The binder covered a broad patch of the adenylate kinase isoenzyme 6 homolog from Giardia intestinalis: an exposed strand edge, rich in aromatic side chains, with helices on either side. One flank offered leucine, isoleucine and methionine among acidic residues, while the other mixed aromatic rings with arginines.

Target sequence: MRILVTGTPGVGKTTLAKRFLELHPDYRYVNVSDLVHSSGLIESYDEVFNSVVPDEERLLDTLEVLIQRNKNILVDHHSCERFPIRWFDIVVLLRLGTEELYDRLVLRGYSSKKILENIEAEIMGVAEDAVADFDQRRVITFTHKTEDDMRHVLARIEERLHQTPRSVRLKGSKTRLCVCRPQRCYAWTWHGSISSFCKAYRNSLRFRSSGGERKK

Starting design, a 63-residue minibinder: QNHMFLRLTPEGEARVAVILENPRTGRTRVFEYRFSFESEDDLQDRFDDVLDDLEDRAREFMR

Predicted structure:
Amino acid sequence: MRILVTGTPGVGKTTLAKRFLELHPDYRYVNVSDLVHSSGLIESYDEVFNSVVPDEERLLDTLEVLIQRNKNILVDHHSCERFPIRWFDIVVLLRLGTEELYDRLVLRGYSSKKILENIEAEIMGVAEDAVADFDQRRVITFTHKTEDDMRHVLARIEERLHQTPRSVRLKGSKTRLCVCRPQRCYAWTWHGSISSFCKAYRNSLRFRSSGGERKK
Amino acid sequence: QNHMFLRLTPEGEARVAVILENPRTGRTRVFEYRFSFESEDDLQDRFDDVLDDLEDRAREFMR
């Protein structure tokens, strides 16, 4: 089985992957961030976000070789939009509540700007959108808070490993996916007290007629 | 600088995240809310309840 573990940085992807490998030591583990660094698959460095920009062409070529040569592989990465859908039999999307995600990103030493960007991405469903192109029967989505929740995710993966091959079912039927439901999103930014925001919102900013950003 | 994000689904679910910064200490805190709604009027009422609760909780944080 070829497994992708994905989700916003800080949701616990590497923890899940390591626990899976304790149960399945025959799996090849690929942490894409580690691979980028260890193999020098770097195009540039983003000084604003203190982040490596990978050489995507070389990265995808490297991953394709690993996928082709390994029957049992687990890939751990925060982004999958560039990955061929055919690479993976199981996709695990991890989600986390934003209060807990904030605390974890602080412990990682992320800048305030980087933390804010990741919190926004988690709420706005960026990771959900990234897995929307997969057959949703291959996708396990799980929101966790505790280590006991990791046991539940592992159990769902184990069920998929022991089921009838999905390729047989996919050949015989098309899965109906609801992937094009519009969502309404609002973002506000302000200086000053929450009370001043509440007054301004109730007076003129109510999202009935329009939502939007507020300047201070 | 403070931030609020609201996401509404077609199924009638709402998620709110609020990022408040205490200007005296520089400390930041995230407040999260989730609720269901059945209409635009219900959404407005439930969101007003969130704002009331947030105002109380933020007072404690800003203390």

The binder's first strand paired with target residues R184 to W190. Its second and third strands reached the flank around target T98 and I123, and its helix lay along target I194 to F207. Throughout, residues numbered up to 63 belong to the binder, and higher numbers belong to the target.

All structures and binding outcomes here were estimated by computation, and none was measured. Each mutant was made from, and compared with, the working design, meaning the best one so far.

## Mutant 1: Q44→H

The helix swap Q44→H was predicted to be tolerated. Glutamine had rested against target F207 and hydrogen-bonded to R206. Histidine kept the aromatic contact and lost the bond, which suggested that this bond was dispensable. With no gain, the starting sequence remained the working design.

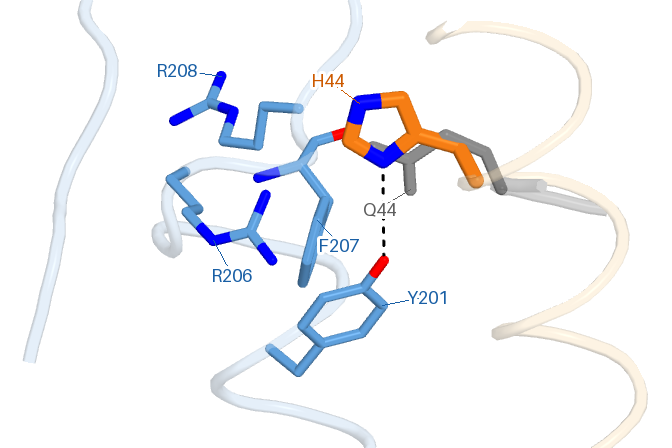
Q44→H near target Y201, R206 and F207, with the old side chain in gray, the new one in orange and target residues in blue. Throughout, dashed lines are the polar contacts of just the one model drawn; the text counts only contacts that most of the models share.

## Mutant 2: M62→N

At the end of the helix, M62→N was predicted to be neutral and was not kept. Neither side chain made lasting contact with the target, so trading a greasy residue for a polar one probably had little to disturb.

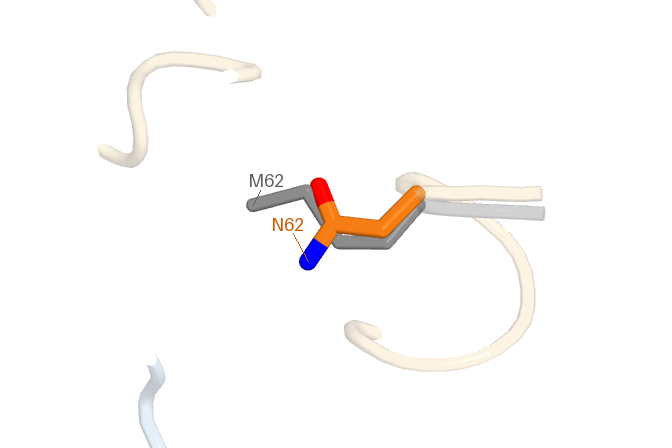
M62→N, with no target residue near enough to be drawn.

## Mutant 3: F5→L + E32→W + E55→Q

Spread over the first strand, third strand and helix, F5→L + E32→W + E55→Q was tolerated in the prediction, though not adopted. The smaller L5 retained target L116 but lost the phenylalanine's reach to I123 and M124. W32 gave up the glutamate's hydrogen bonds to target T98 and E99 and settled on that same I123 and M124 patch, so one swap may have compensated for another. Q55 preserved the hydrogen bond to target S195.

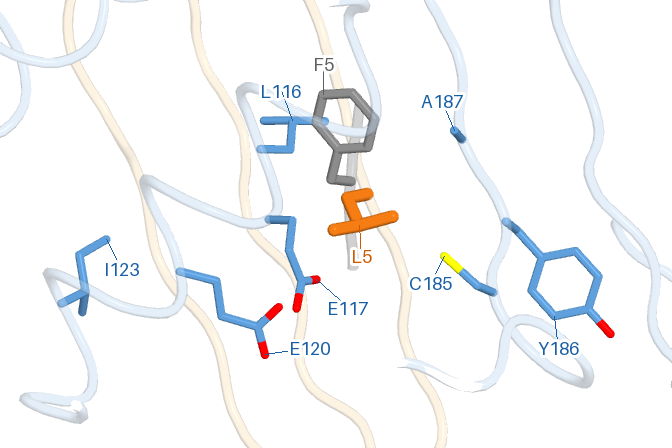
F5→L among target L116, E120, I123, C185 and A187.

## Mutant 4: N2→S + H3→W + E32→R

The strand swaps N2→S + H3→W + E32→R were predicted to be damaging and were dropped. S2 still paired with the backbone of target W190 but lost a hydrogen bond to G192. W3 lay against target T189 without the bond histidine had made, and R32 left T98 and E99 for I123. Mutant 3 had absorbed the loss of the T98 and E99 bonds, so the cost here may have come from several polar losses adding up.

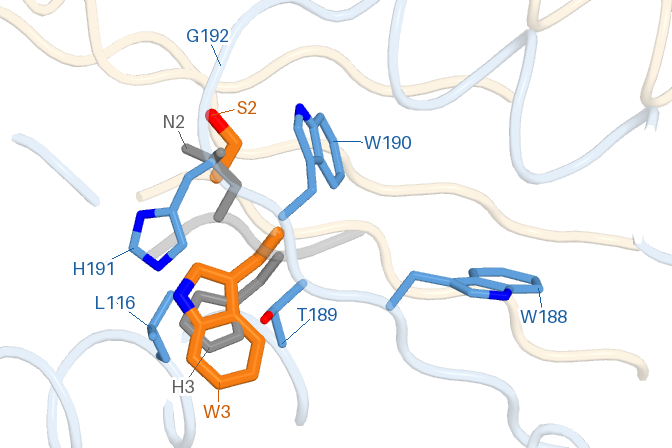
N2→S and H3→W beside target L116, T189, W190 and G192.

## Mutant 5: E11→Y

Predicted binding was essentially unchanged by the loop swap E11→Y. Glutamate had no stable partner, and tyrosine only grazed target C178. An aromatic ring usually needs a surface to bury itself against, and this one apparently found too little. The working design kept E11.

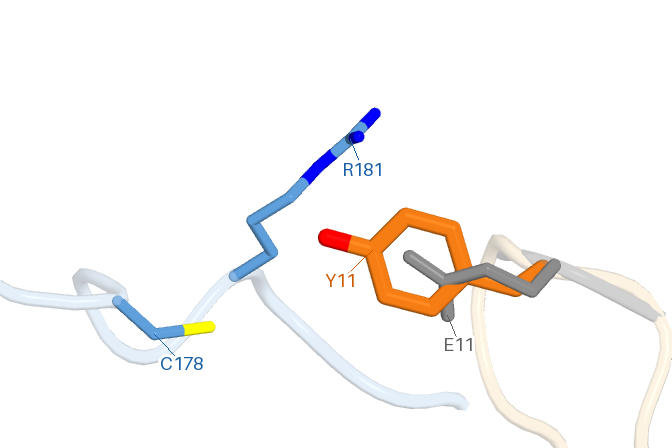
E11→Y near target C178 and R181, with the old binder overlaid on the new pose.

## Mutant 6: L20→D + E40→D + L54→V

Combining second-strand and helix swaps, L20→D + E40→D + L54→V was computed to be damaging and was discarded. The mutant could not be placed reliably on the target, leaving only the old contacts as clues. L20 had leaned on target W190, L54 on I194, and E40 had formed a salt bridge with R184. A charge at a hydrophobic contact could have been costly, as could the shorter side chains at 40 and 54, but their effects could not be separated.

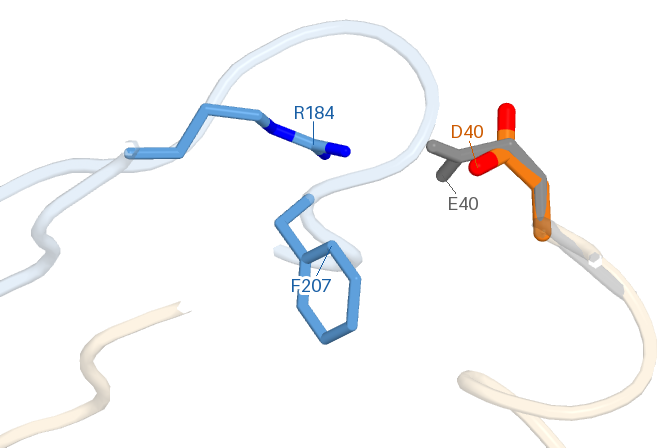
E40→D near target R184 and F207, with the mutant overlaid on the earlier design's pose.

## Mutant 7: M4→L

In the first strand, M4→L was predicted to be tolerated. Like methionine, leucine paired with the backbone of target W188 and nestled among W188, W190 and F197. This aromatic cluster seemed to accept either hydrophobic side chain, and M4 stayed.

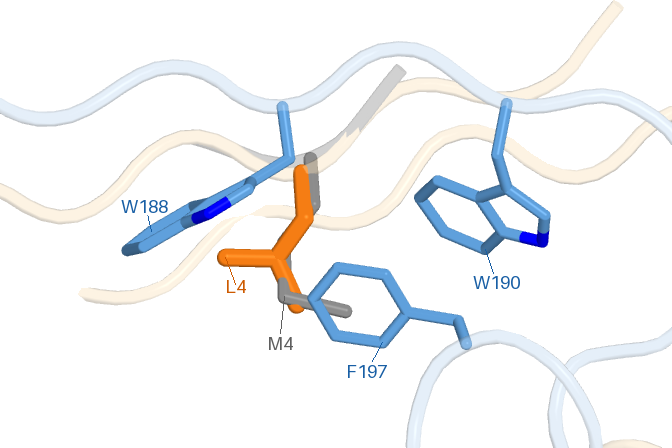
M4→L against target W188, W190 and F197.

## Mutant 8: D48→P

The helix swap D48→P was predicted to be advantageous, and it entered the working design. Proline kept a backbone hydrogen bond to target R202 but lost aspartate's salt bridge. Since proline also tends to strain helices, the local contacts did not explain the gain. A small shift in fit may have helped: binder I19 picked up target L116, E32 picked up I123, and R7 moved its salt bridge from E128 to D129.

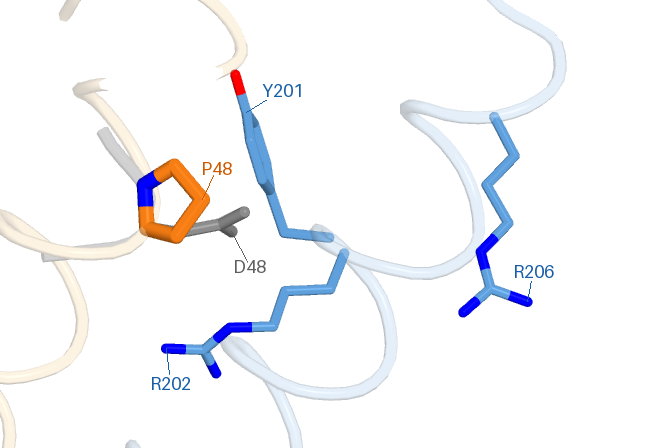
D48→P beside target Y201, R202 and R206.

## Mutant 9: F47→R

One position earlier in the helix, F47→R came out neutral in the prediction and was not retained. Arginine maintained phenylalanine's contact with target Y201 and added a hydrogen bond to the backbone of R202. Its long carbon stem probably stood in for part of the ring.

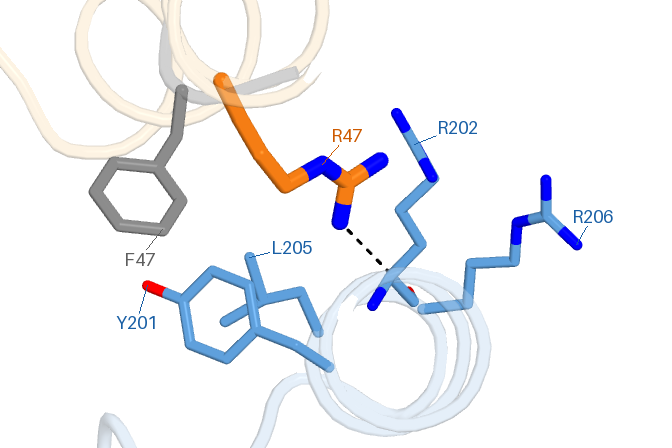
F47→R near target Y201, R202, L205 and R206.

## Mutant 10: Q44→H + P48→D + A58→G

Together, the helix swaps Q44→H + P48→D + A58→G were predicted to be damaging, so the working design stood. Position 44 moved from target L205 to F207, and D48 recovered its salt bridge with R202. G58 only brushed target I194, where alanine's methyl group had rested. Glycine may have loosened both that contact and the helix, although undoing the proline swap could also have accounted for the decline.

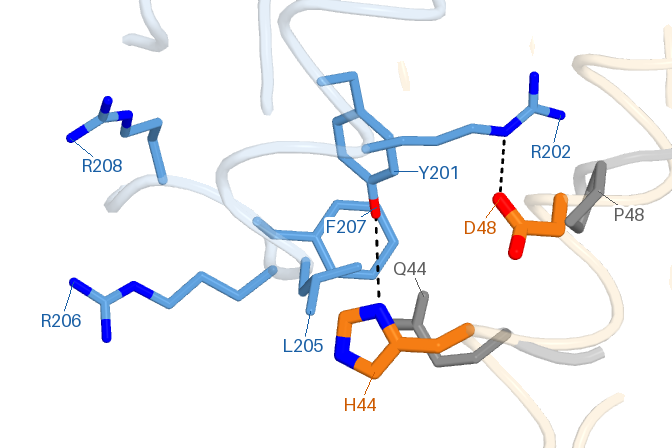
Q44→H and P48→D alongside target R202, L205, R206 and F207.

## Mutant 11: I19→V + R34→H + P48→D

Spanning the second strand, third strand and helix, I19→V + R34→H + P48→D was predicted to be advantageous and became the working design. V19 held on to target L116 while releasing I119. R34 had sat near the positive charge of target R95, whereas the mostly uncharged H34 made no persistent contact, plausibly relieving repulsion. D48 now formed salt bridges with both target R202 and R206.

Because aspartate was the original residue at 48, the net gain over the start belonged to I19→V and R34→H, though neither was tested alone.

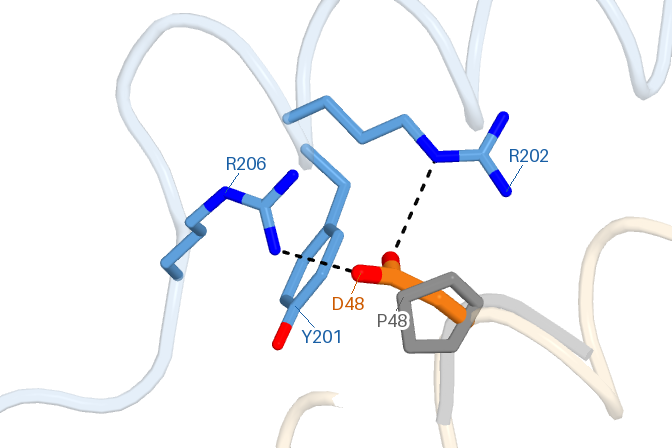
P48→D beside target Y201, R202 and R206.

## Mutant 12: L6→I + A17→T + V30→P

With a swap in each strand, L6→I + A17→T + V30→P was predicted to be severely damaging and was rejected. I6 preserved leucine's contacts. T17 left target I123 for I119 and a hydrogen bond to T98, while P30 lost touch with T98. These modest changes hardly explained so large a drop. Proline, which lacks a backbone NH, may have distorted the binder's sheet, but no mutant isolated it.

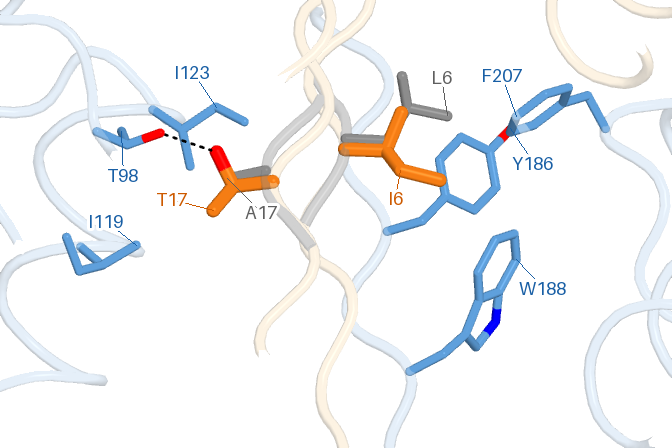
L6→I and A17→T with target T98, I119, I123, Y186, W188 and F207.

## Mutant 13: Q44→H

Tried on the updated working design, Q44→H was again predicted to be tolerated. Histidine stayed against target F207 but gave up glutamine's hydrogen bonds to Y201 and R206. Such surface bonds compete with water, which may be why they counted for little. Q44 remained.

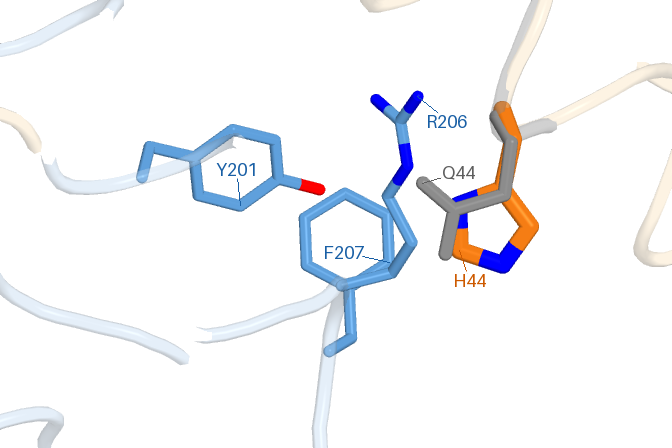
Q44→H next to target Y201, R206 and F207.

## Mutant 14: M4→V + F5→N + V30→H

The prediction for M4→V + F5→N + V30→H, in the first and third strands, was strongly damaging, and the swaps were left behind. No dependable bound arrangement emerged. M4 had filled the target's aromatic cluster, F5 had covered L116, I119, I123 and M124, and V30 had lain against Y102. Shortening the first and making the others polar probably stripped away too much hydrophobic packing at once.

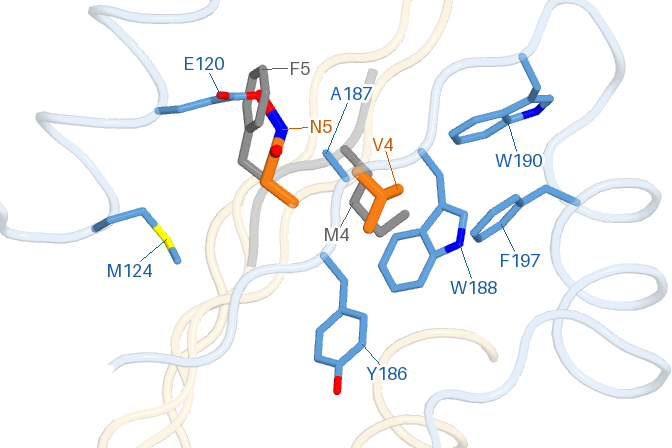
M4→V and F5→N among target E120, M124, W188, W190 and F197.

## Mutant 15: Q1→L + R7→A + E32→Y

At the N-terminus and in the sheet, Q1→L + R7→A + E32→Y was predicted to be highly damaging and was not carried forward. L1 still touched target H191. A7 met P182 but lost arginine's salt bridge to D129 and hydrogen bond to the M124 backbone. Y32 lost the bonds to target T98 and E99 and, unlike the earlier tryptophan, found no replacement contact. Releasing both polar attachments on this flank was a plausible cause.

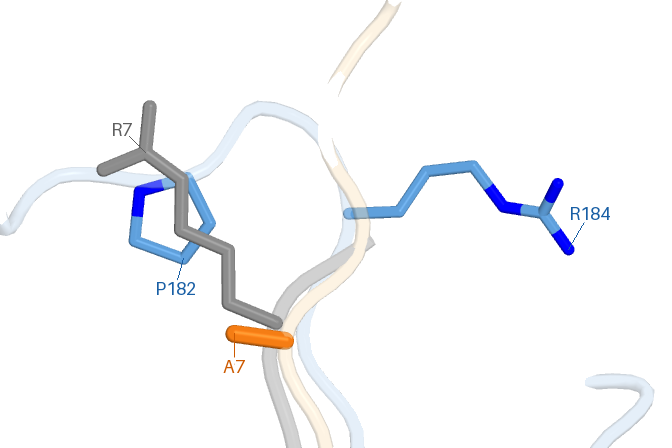
R7→A near target P182 and R184, with the old binder overlaid on the new pose.

## The design and its target

The best design overall was mutant 11, which differed from the start only by I19→V + R34→H and was predicted to bind far better.

Final sequence: QNHMFLRLTPEGEARVAVVLENPRTGRTRVFEYHFSFESEDDLQDRFDDVLDDLEDRAREFMR

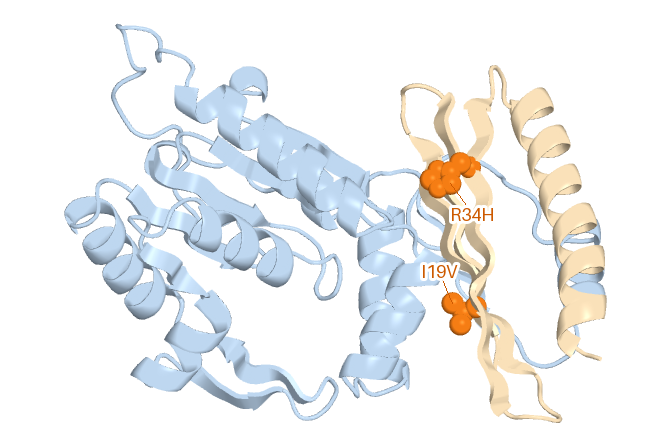
The final complex, with the target in pale blue, the binder in pale orange and the side chains changed by I19→V + R34→H as orange spheres.

The predictions favored a binder that paired with the target's strand edge through positions 2, 4, 6 and 8, supported by hydrophobic side chains: methionine or leucine at 4, phenylalanine at 5 (or leucine in the company of W32), leucine at 6 and 20, and compact residues at 17, 19 and 30. R7 and E32 supplied polar attachments. Along the helix, the favored design set L51, L54 and A58 against the target, with acidic residues at 48 and 52 facing its arginines, although proline also suited 48. Positions 11, 44, 47 and 62 accepted the single swaps tried.

The combinations predicted to be damaging suggested avoiding polar residues at hydrophobic contacts, proline in the sheet, glycine at 58, and the loss of several hydrogen-bonding side chains together. The predictions also appeared to favor keeping positive charge off position 34, beside target R95.